Target, a bacterial acyl carrier protein: MTLYEEIKEMIKAELALDDEVVVPEAHLQDDLGADSLGLLNLAEAIDARYGLQLQGDDLVDIANVGELVKLVESKIALKS

Starting minibinder, 71 residues: PPPAARRRRVRRLKERLERYFGGSERFIAMFKDLLLKELGLTDEEYDRMSEEEKLEALERILRRRRARRAQ

A model of the two together, with the target as the first chain:
Amino acid sequence: MTLYEEIKEMIKAELALDDEVVVPEAHLQDDLGADSLGLLNLAEAIDARYGLQLQGDDLVDIANVGELVKLVESKIALKS
Amino acid sequence: PPPAARRRRVRRLKERLERYFGGSERFIAMFKDLLLKELGLTDEEYDRMSEEEKLEALERILRRRRARRAQ
Repeated sequence: MTLYEEIKEMIKAELALDDEVVVPEAHLQDDLGADSLGLLNLAEAIDARYGLQLQGDDLVDIANVGELVKLVESKIALKS
Repeated sequence: PPPAARRRRVRRLKERLERYFGGSERFIAMFKDLLLKELGLTDEEYDRMSEEEKLEALERILRRRRARRAQ
């Protein structure tokens, strides 16, 4: 699976969403209903999956799913 | 006893929040907003809550959400 597909499945699982609503332009809070606990759970799932060291600010400023995928991609690249 | 198990869950939640809470004013504001909405609180009622009471409330919300997903 692509990184996008992996992140999409994590979002669906953590926020209990259908496949159709998780699209690259969807805003995590405004469109997908993520609140602080949702973002906490999502951050932890991403850290655990990819062995990253996410910071609290990394997810709060993300505009949409596509930007989240780019952030994770860049963090993976820095780890290697 | 039940109080000890709850204290452990609250302590773990605090550790998770500190890991990602990281001095982010926006993240802190999102937690306040969540509690105000979920508990129907005014700002004044929120301000009167201790840190422990806030963490206990957040832990209950997490458990409730986890229970709904397991169904």

The site was a mostly helical face of the target, where Leu37, Leu39, Leu40 and Val60 offered nonpolar surface among the acidic Asp35, Glu44, Asp47, Asp57 and Asp61. The binder covered it with helices 1, 2 and 4 and the loop after helix 1. All structures and outcomes here were computed, and binding was never measured. Each design altered the working design, the best so far, and was compared with it.

The first design changed binder tyrosine 20 to glutamate. From helix 1, the tyrosine lay against target Leu40, Ala43, Glu44, Asp47 and Leu54, hydrogen-bonded to Asp47, and shared a backbone hydrogen bond with Gly56. The variant was a far poorer predicted binder. No reliable pose emerged, probably because the change removed a broad contact surface and put a negative charge beside two target acids.

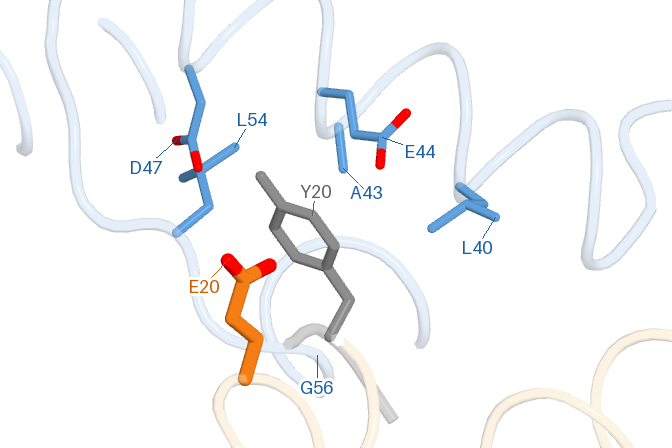
Tyrosine 20 (gray, old) to glutamate (orange, new), overlaid on the earlier pose, with target residues including Glu44 and Asp47 in blue. Throughout, dashed lines are the polar contacts of just the one model drawn; the description keeps to bonds found in a majority of the models.

In binder helix 2, arginine 26 was changed to isoleucine. The arginine touched target Val60 and formed a salt bridge with Asp61. The design ranked about the same and was not kept. Ile26 had no consistent contact with the target, suggesting that the arginine's contacts had contributed little.

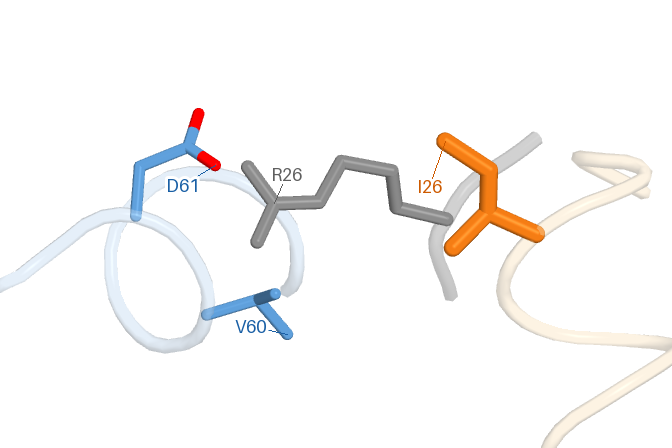
Arginine 26 to isoleucine, with target Val60 and Asp61.

Changing binder tyrosine 20 to glutamine replaced the ring that lay across target Leu40, Ala43 and Asp47 with a neutral amide. The calculation strongly disfavored it. The binder could not be placed with confidence, so charge repulsion alone was unlikely to explain the glutamate result. Both replacements may have been too short to cover this patch and bond to Asp47.

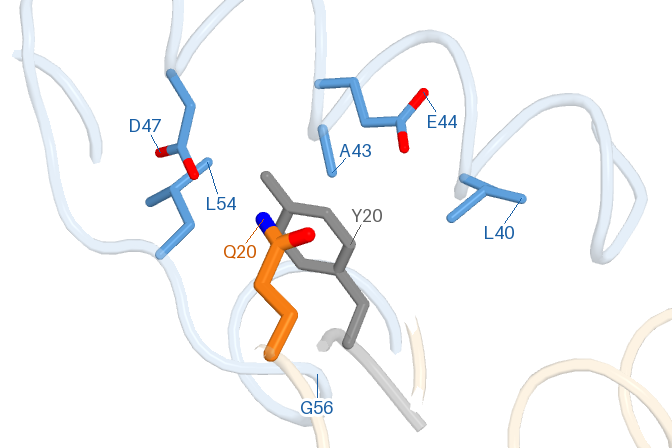
Tyrosine 20 to glutamine, overlaid on the earlier pose near target Leu40, Ala43 and Asp47.

Another design changed binder arginine 26 to serine, shortening the side chain that reached target Val60 and Asp61. The prediction was essentially unchanged, and the arginine stayed. Ser26 only grazed Val60, while binder Glu38 came near the similarly charged target Asp35, with no evident net cost.

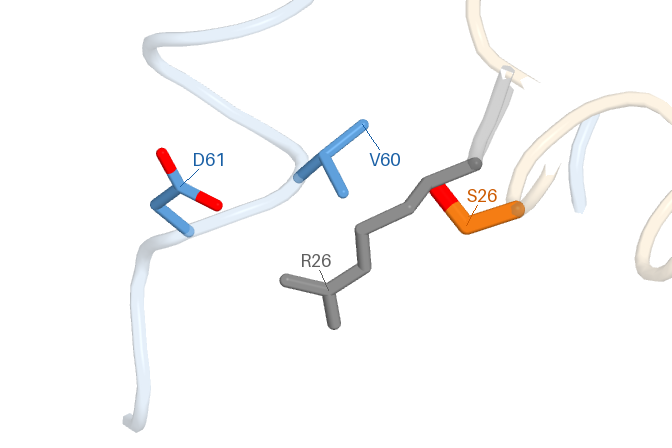
Arginine 26 to serine, with target Val60 and Asp61.

In the binder's loop, serine 24, which hydrogen-bonded to target Asp57, was changed to tyrosine. This design came out far behind in the prediction and had no dependable pose. Tyrosine also carries a hydroxyl, but at the end of a large ring that probably could not fit where the serine had bonded.

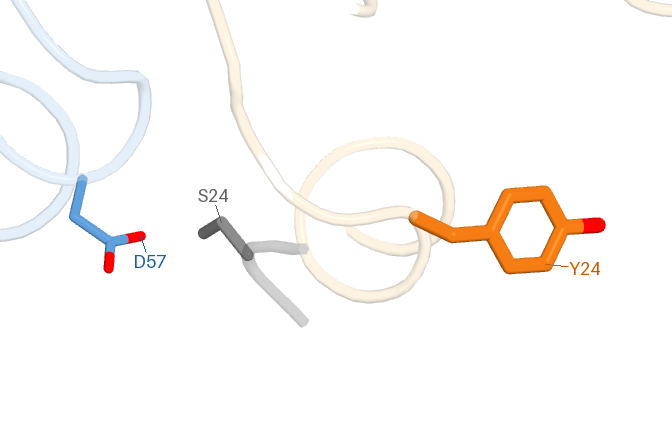
Serine 24 to tyrosine, overlaid on the earlier pose beside target Asp57.

On binder helix 4, arginine 65 was changed to asparagine. The arginine had formed a salt bridge with target Asp35. The modelled interaction got much weaker, and the binder's placement became uncertain. A short, neutral amide presumably lacked both the reach and the charge to pair with that aspartate.

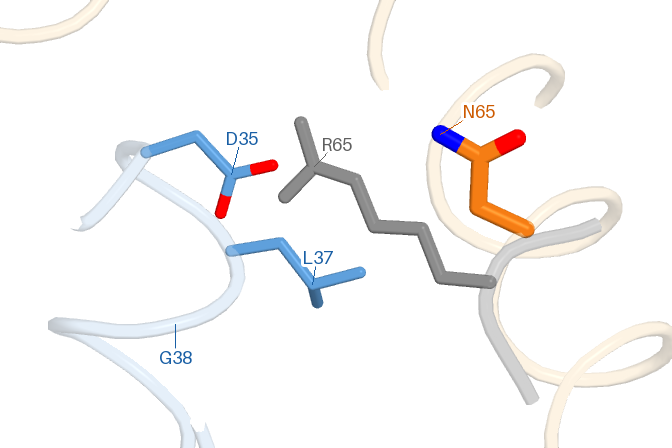
Arginine 65 to asparagine, with target Asp35, Leu37 and Gly38.

Changing binder arginine 26 to glutamate reversed the charge of the residue that met target Val60 and Asp61. The result was roughly level with the working design, which was retained. Glu26 made no lasting target contact. With nonpolar, small and acidic replacements all tolerated, this position appeared to be peripheral.

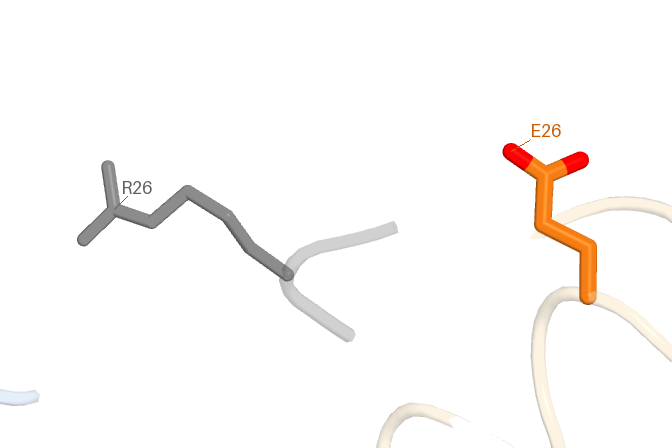
Arginine 26 to glutamate, with the old binder overlaid on the new pose and no target residue near enough to draw.

Binder phenylalanine 31, which rested against target Ser36 from helix 2, was changed to tyrosine. The design ranked far worse, with no trustworthy pose. The only addition was a hydroxyl, so the likeliest reading was that the site had no room for a longer rigid side chain.

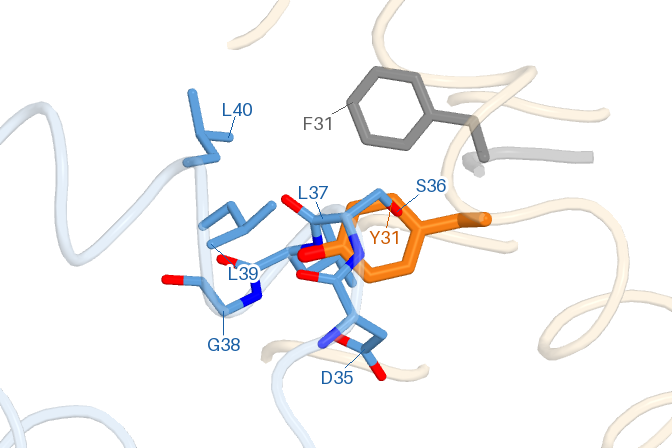
Phenylalanine 31 to tyrosine, overlaid on the earlier pose along target Asp35 through Leu40.

The next design changed arginine 16 to lysine in binder helix 1. The arginine lay along target Leu40 and Glu44, hydrogen-bonded to Asn41 and formed a salt bridge with Glu44. The variant was heavily disfavored by the calculation, which settled on no convincing pose. Positive charge alone seemed insufficient, perhaps because lysine's amine cannot bridge neighboring partners as arginine's broad guanidinium group can.

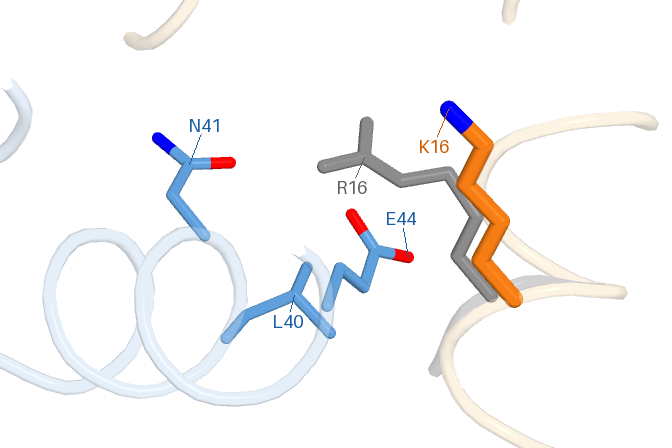
Arginine 16 to lysine, overlaid on the earlier pose with target Leu40, Asn41 and Glu44.

Binder serine 24, the loop's hydrogen-bond partner for target Asp57, was changed to asparagine. This was a better predicted binder and became the working design. Asn24 kept the bond to Asp57, so the contacts did not clearly explain the gain. Its amide may have reached the aspartate at a better angle while remaining compact enough for the loop.

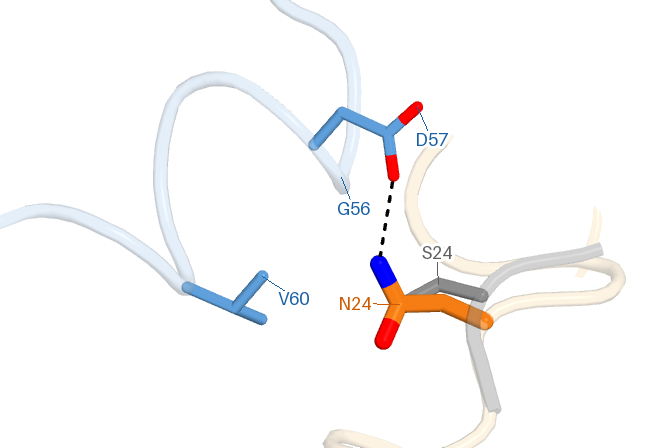
Serine 24 to asparagine, with target Gly56, Asp57 and Val60.

With Asn24 in place, binder leucine 58 was changed to glutamine. This helix 4 leucine had leaned on target Leu37. The ranking hardly moved, and the change was not carried forward. Gln58 still lay against Leu37, suggesting that a polar side chain of similar size could supply that contact.

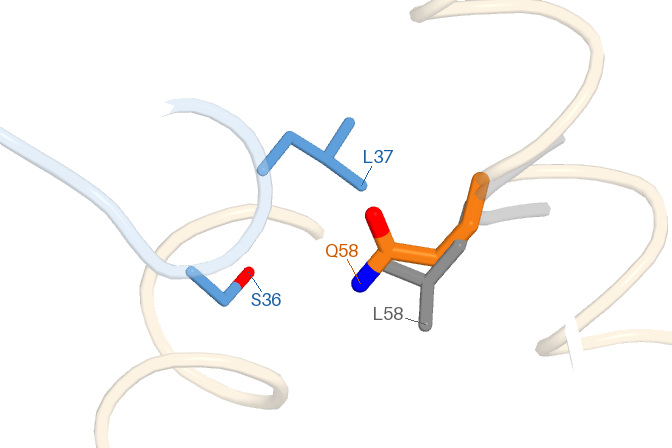
Leucine 58 to glutamine, with target Ser36 and Leu37.

Changing binder arginine 65 to tyrosine put an aromatic ring where the salt bridge to target Asp35 had been. The design fell far behind in the prediction, and no pose was well supported. As both a small and a large neutral residue had fared badly here, the positive charge was probably what mattered.

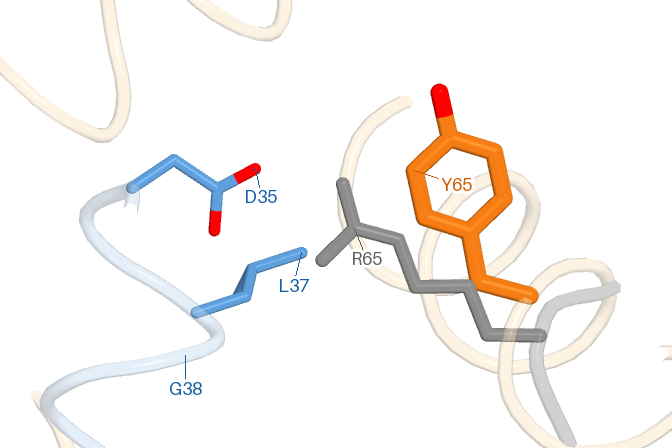
Arginine 65 to tyrosine, overlaid on the earlier pose near target Asp35, Leu37 and Gly38.

Binder leucine 62, another helix 4 contact for target Leu37, was changed to arginine. The modelled interaction got weaker. Arg62 still touched Leu37, but binder Arg16 lost its contact with target Leu40 and its hydrogen bond to Asn41. The cost therefore seemed indirect, with the longer side chain unsettling a neighboring part of the interface.

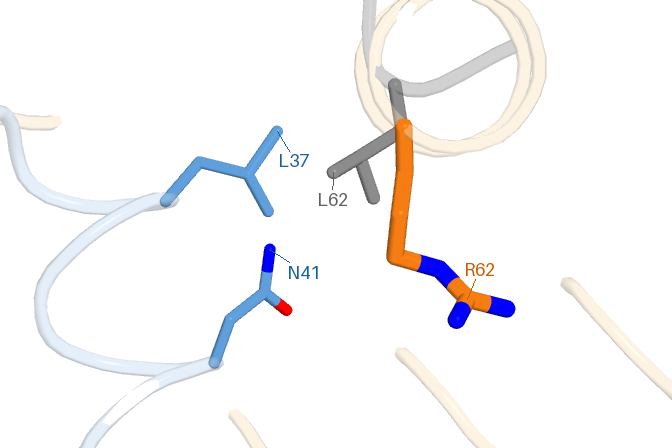
Leucine 62 to arginine, with target Leu37 and Asn41.

Binder arginine 16 to lysine was then tried in the presence of Asn24, again replacing the side chain that spanned target Leu40, Asn41 and Glu44. It ranked worse than the working design. This time a pose was available: Lys16 kept the contact and salt bridge with Glu44 but reached neither Leu40 nor Asn41, supporting the idea that arginine supplied more than charge. Binder Arg26 also lost its salt bridge to target Asp61.

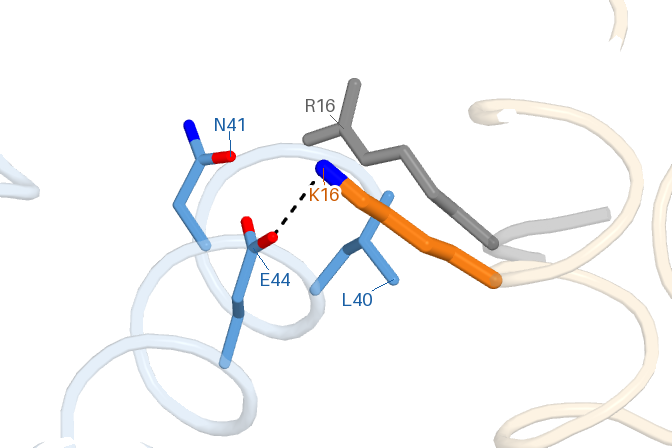
Arginine 16 to lysine, with target Leu40, Asn41 and Glu44.

Binder arginine 16 was also changed to phenylalanine, offering a nonpolar ring to its target partners Leu40, Asn41 and Glu44. The result was a much poorer predicted binder, without a reliable pose. The ring might have suited Leu40, but it could replace neither the hydrogen bond nor the salt bridge, which probably accounted for the drop.

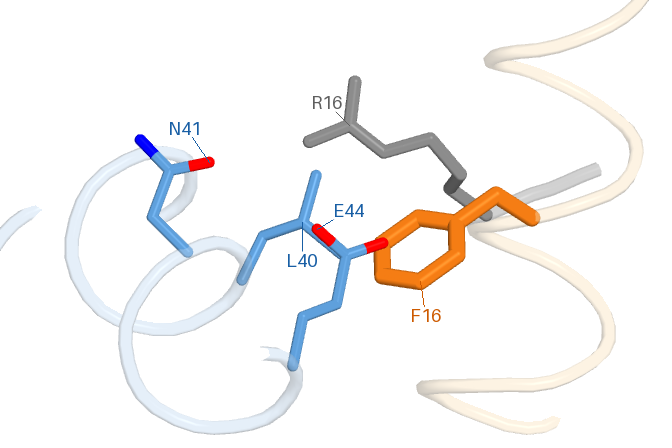
Arginine 16 to phenylalanine, overlaid on the earlier pose with target Leu40, Asn41 and Glu44.

Changing binder phenylalanine 31 to glutamine exchanged the ring against target Ser36 for a flexible amide. The calculation strongly favored it, and Gln31 joined Asn24 in the working design. The glutamine only brushed Ser36, so new contacts did not account for the gain. Taken with the tyrosine result, this suggested that a ring crowded the spot and a slimmer polar side chain let the binder settle.

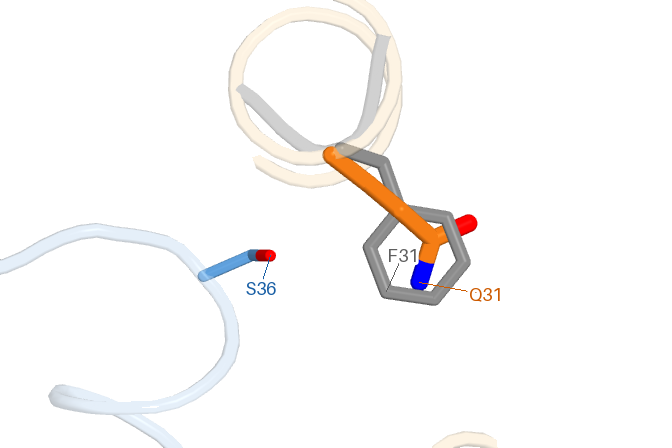
Phenylalanine 31 to glutamine, with target Ser36.

On that background, binder leucine 62, which sat against target Leu37, was changed to tyrosine. The design came out behind in the prediction. Tyr62 made only glancing contact with target Leu37 and Asn41, and binder Arg16 again lost its hydrogen bond to Asn41. Like arginine, tyrosine was probably too large for this position.

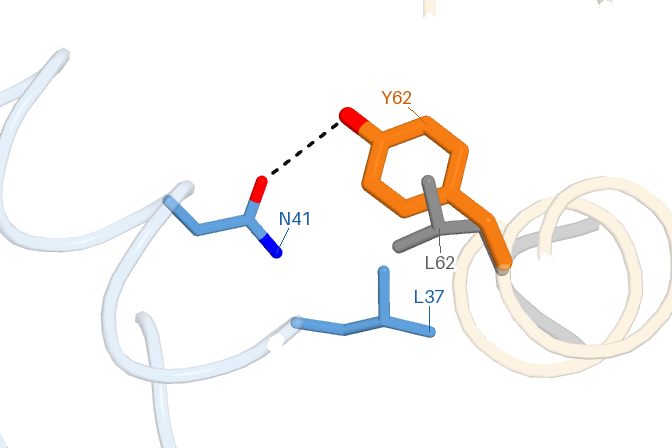
Leucine 62 to tyrosine, with target Leu37 and Asn41.

Binder tyrosine 20 was next changed to arginine. The tyrosine had covered target Leu40, Ala43, Glu44 and Leu54 and hydrogen-bonded to Asp47. The modelled interaction got stronger, and Arg20 was carried forward. It touched Ala43, formed a salt bridge with Asp47, hydrogen-bonded to the backbone of Leu54 and kept the backbone bond to target Gly56. Nearby, binder Phe21 gained contact with target Leu59, while binder Arg19 lost its salt bridge to Asp47 and binder Arg16 stopped lying against Glu44, though their salt bridge remained. Arginine's length and positive charge, which glutamate and glutamine lacked, probably suited this acidic patch, although those two had been tried only in the starting design.

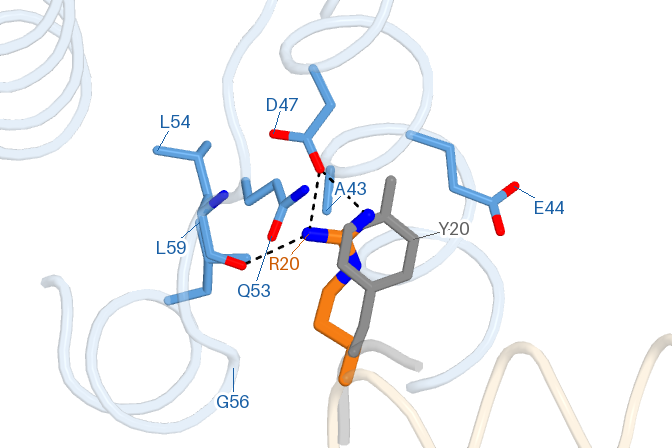
Tyrosine 20 to arginine, with target residues including Ala43, Asp47, Leu54 and Gly56.

In binder helix 1, phenylalanine 21 was changed to threonine. The ring had nestled among target Leu39, Leu40, Gly56, Leu59 and Val60. The design ranked far worse and could not be positioned with confidence. Threonine was presumably too small and polar to fill that hydrophobic pocket.

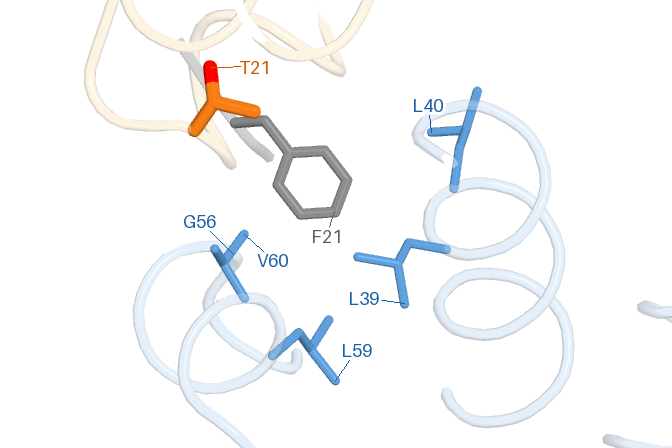
Phenylalanine 21 to threonine, overlaid on the earlier pose among target Leu39, Leu40, Leu59 and Val60.

The best design overall combined serine 24 to asparagine, phenylalanine 31 to glutamine and tyrosine 20 to arginine. It was a far better predicted binder than the start, and its interface was modelled with confidence.

Final sequence: PPPAARRRRVRRLKERLERRFGGNERFIAMQKDLLLKELGLTDEEYDRMSEEEKLEALERILRRRRARRAQ

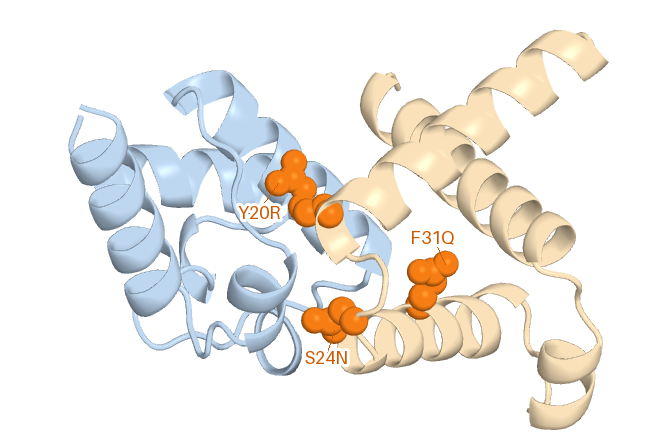
The final complex, with the target in pale blue, the binder in pale orange and side chains that differ from the start as orange spheres.

Against this target, the predictions favored a hydrophobic center flanked by well-placed arginines. Binder Phe21 filled the pocket lined by target Leu39, Leu40, Leu59 and Val60, and binder Leu62 suited target Leu37 better than either larger replacement. Binder Leu17, Phe27, Met30, Leu34 and Ile61 added nonpolar contacts but were never varied. Arginine was preferred at binder position 16 for target Asn41 and Glu44, at 20 for Asp47 and the Leu54 backbone, and at 65 for Asp35. Amides did best at two other binder positions: asparagine at 24, facing target Asp57, and glutamine at 31, beside target Ser36.

Binder position 26 tolerated every replacement tried despite its salt bridge, and 58 accepted glutamine. The predictions disfavored tyrosine at 24, aromatic rings at 31, extra bulk at 62, a small polar residue at 21, glutamate or glutamine at 20, neutral residues at 65, and giving up arginine at 16, even for lysine.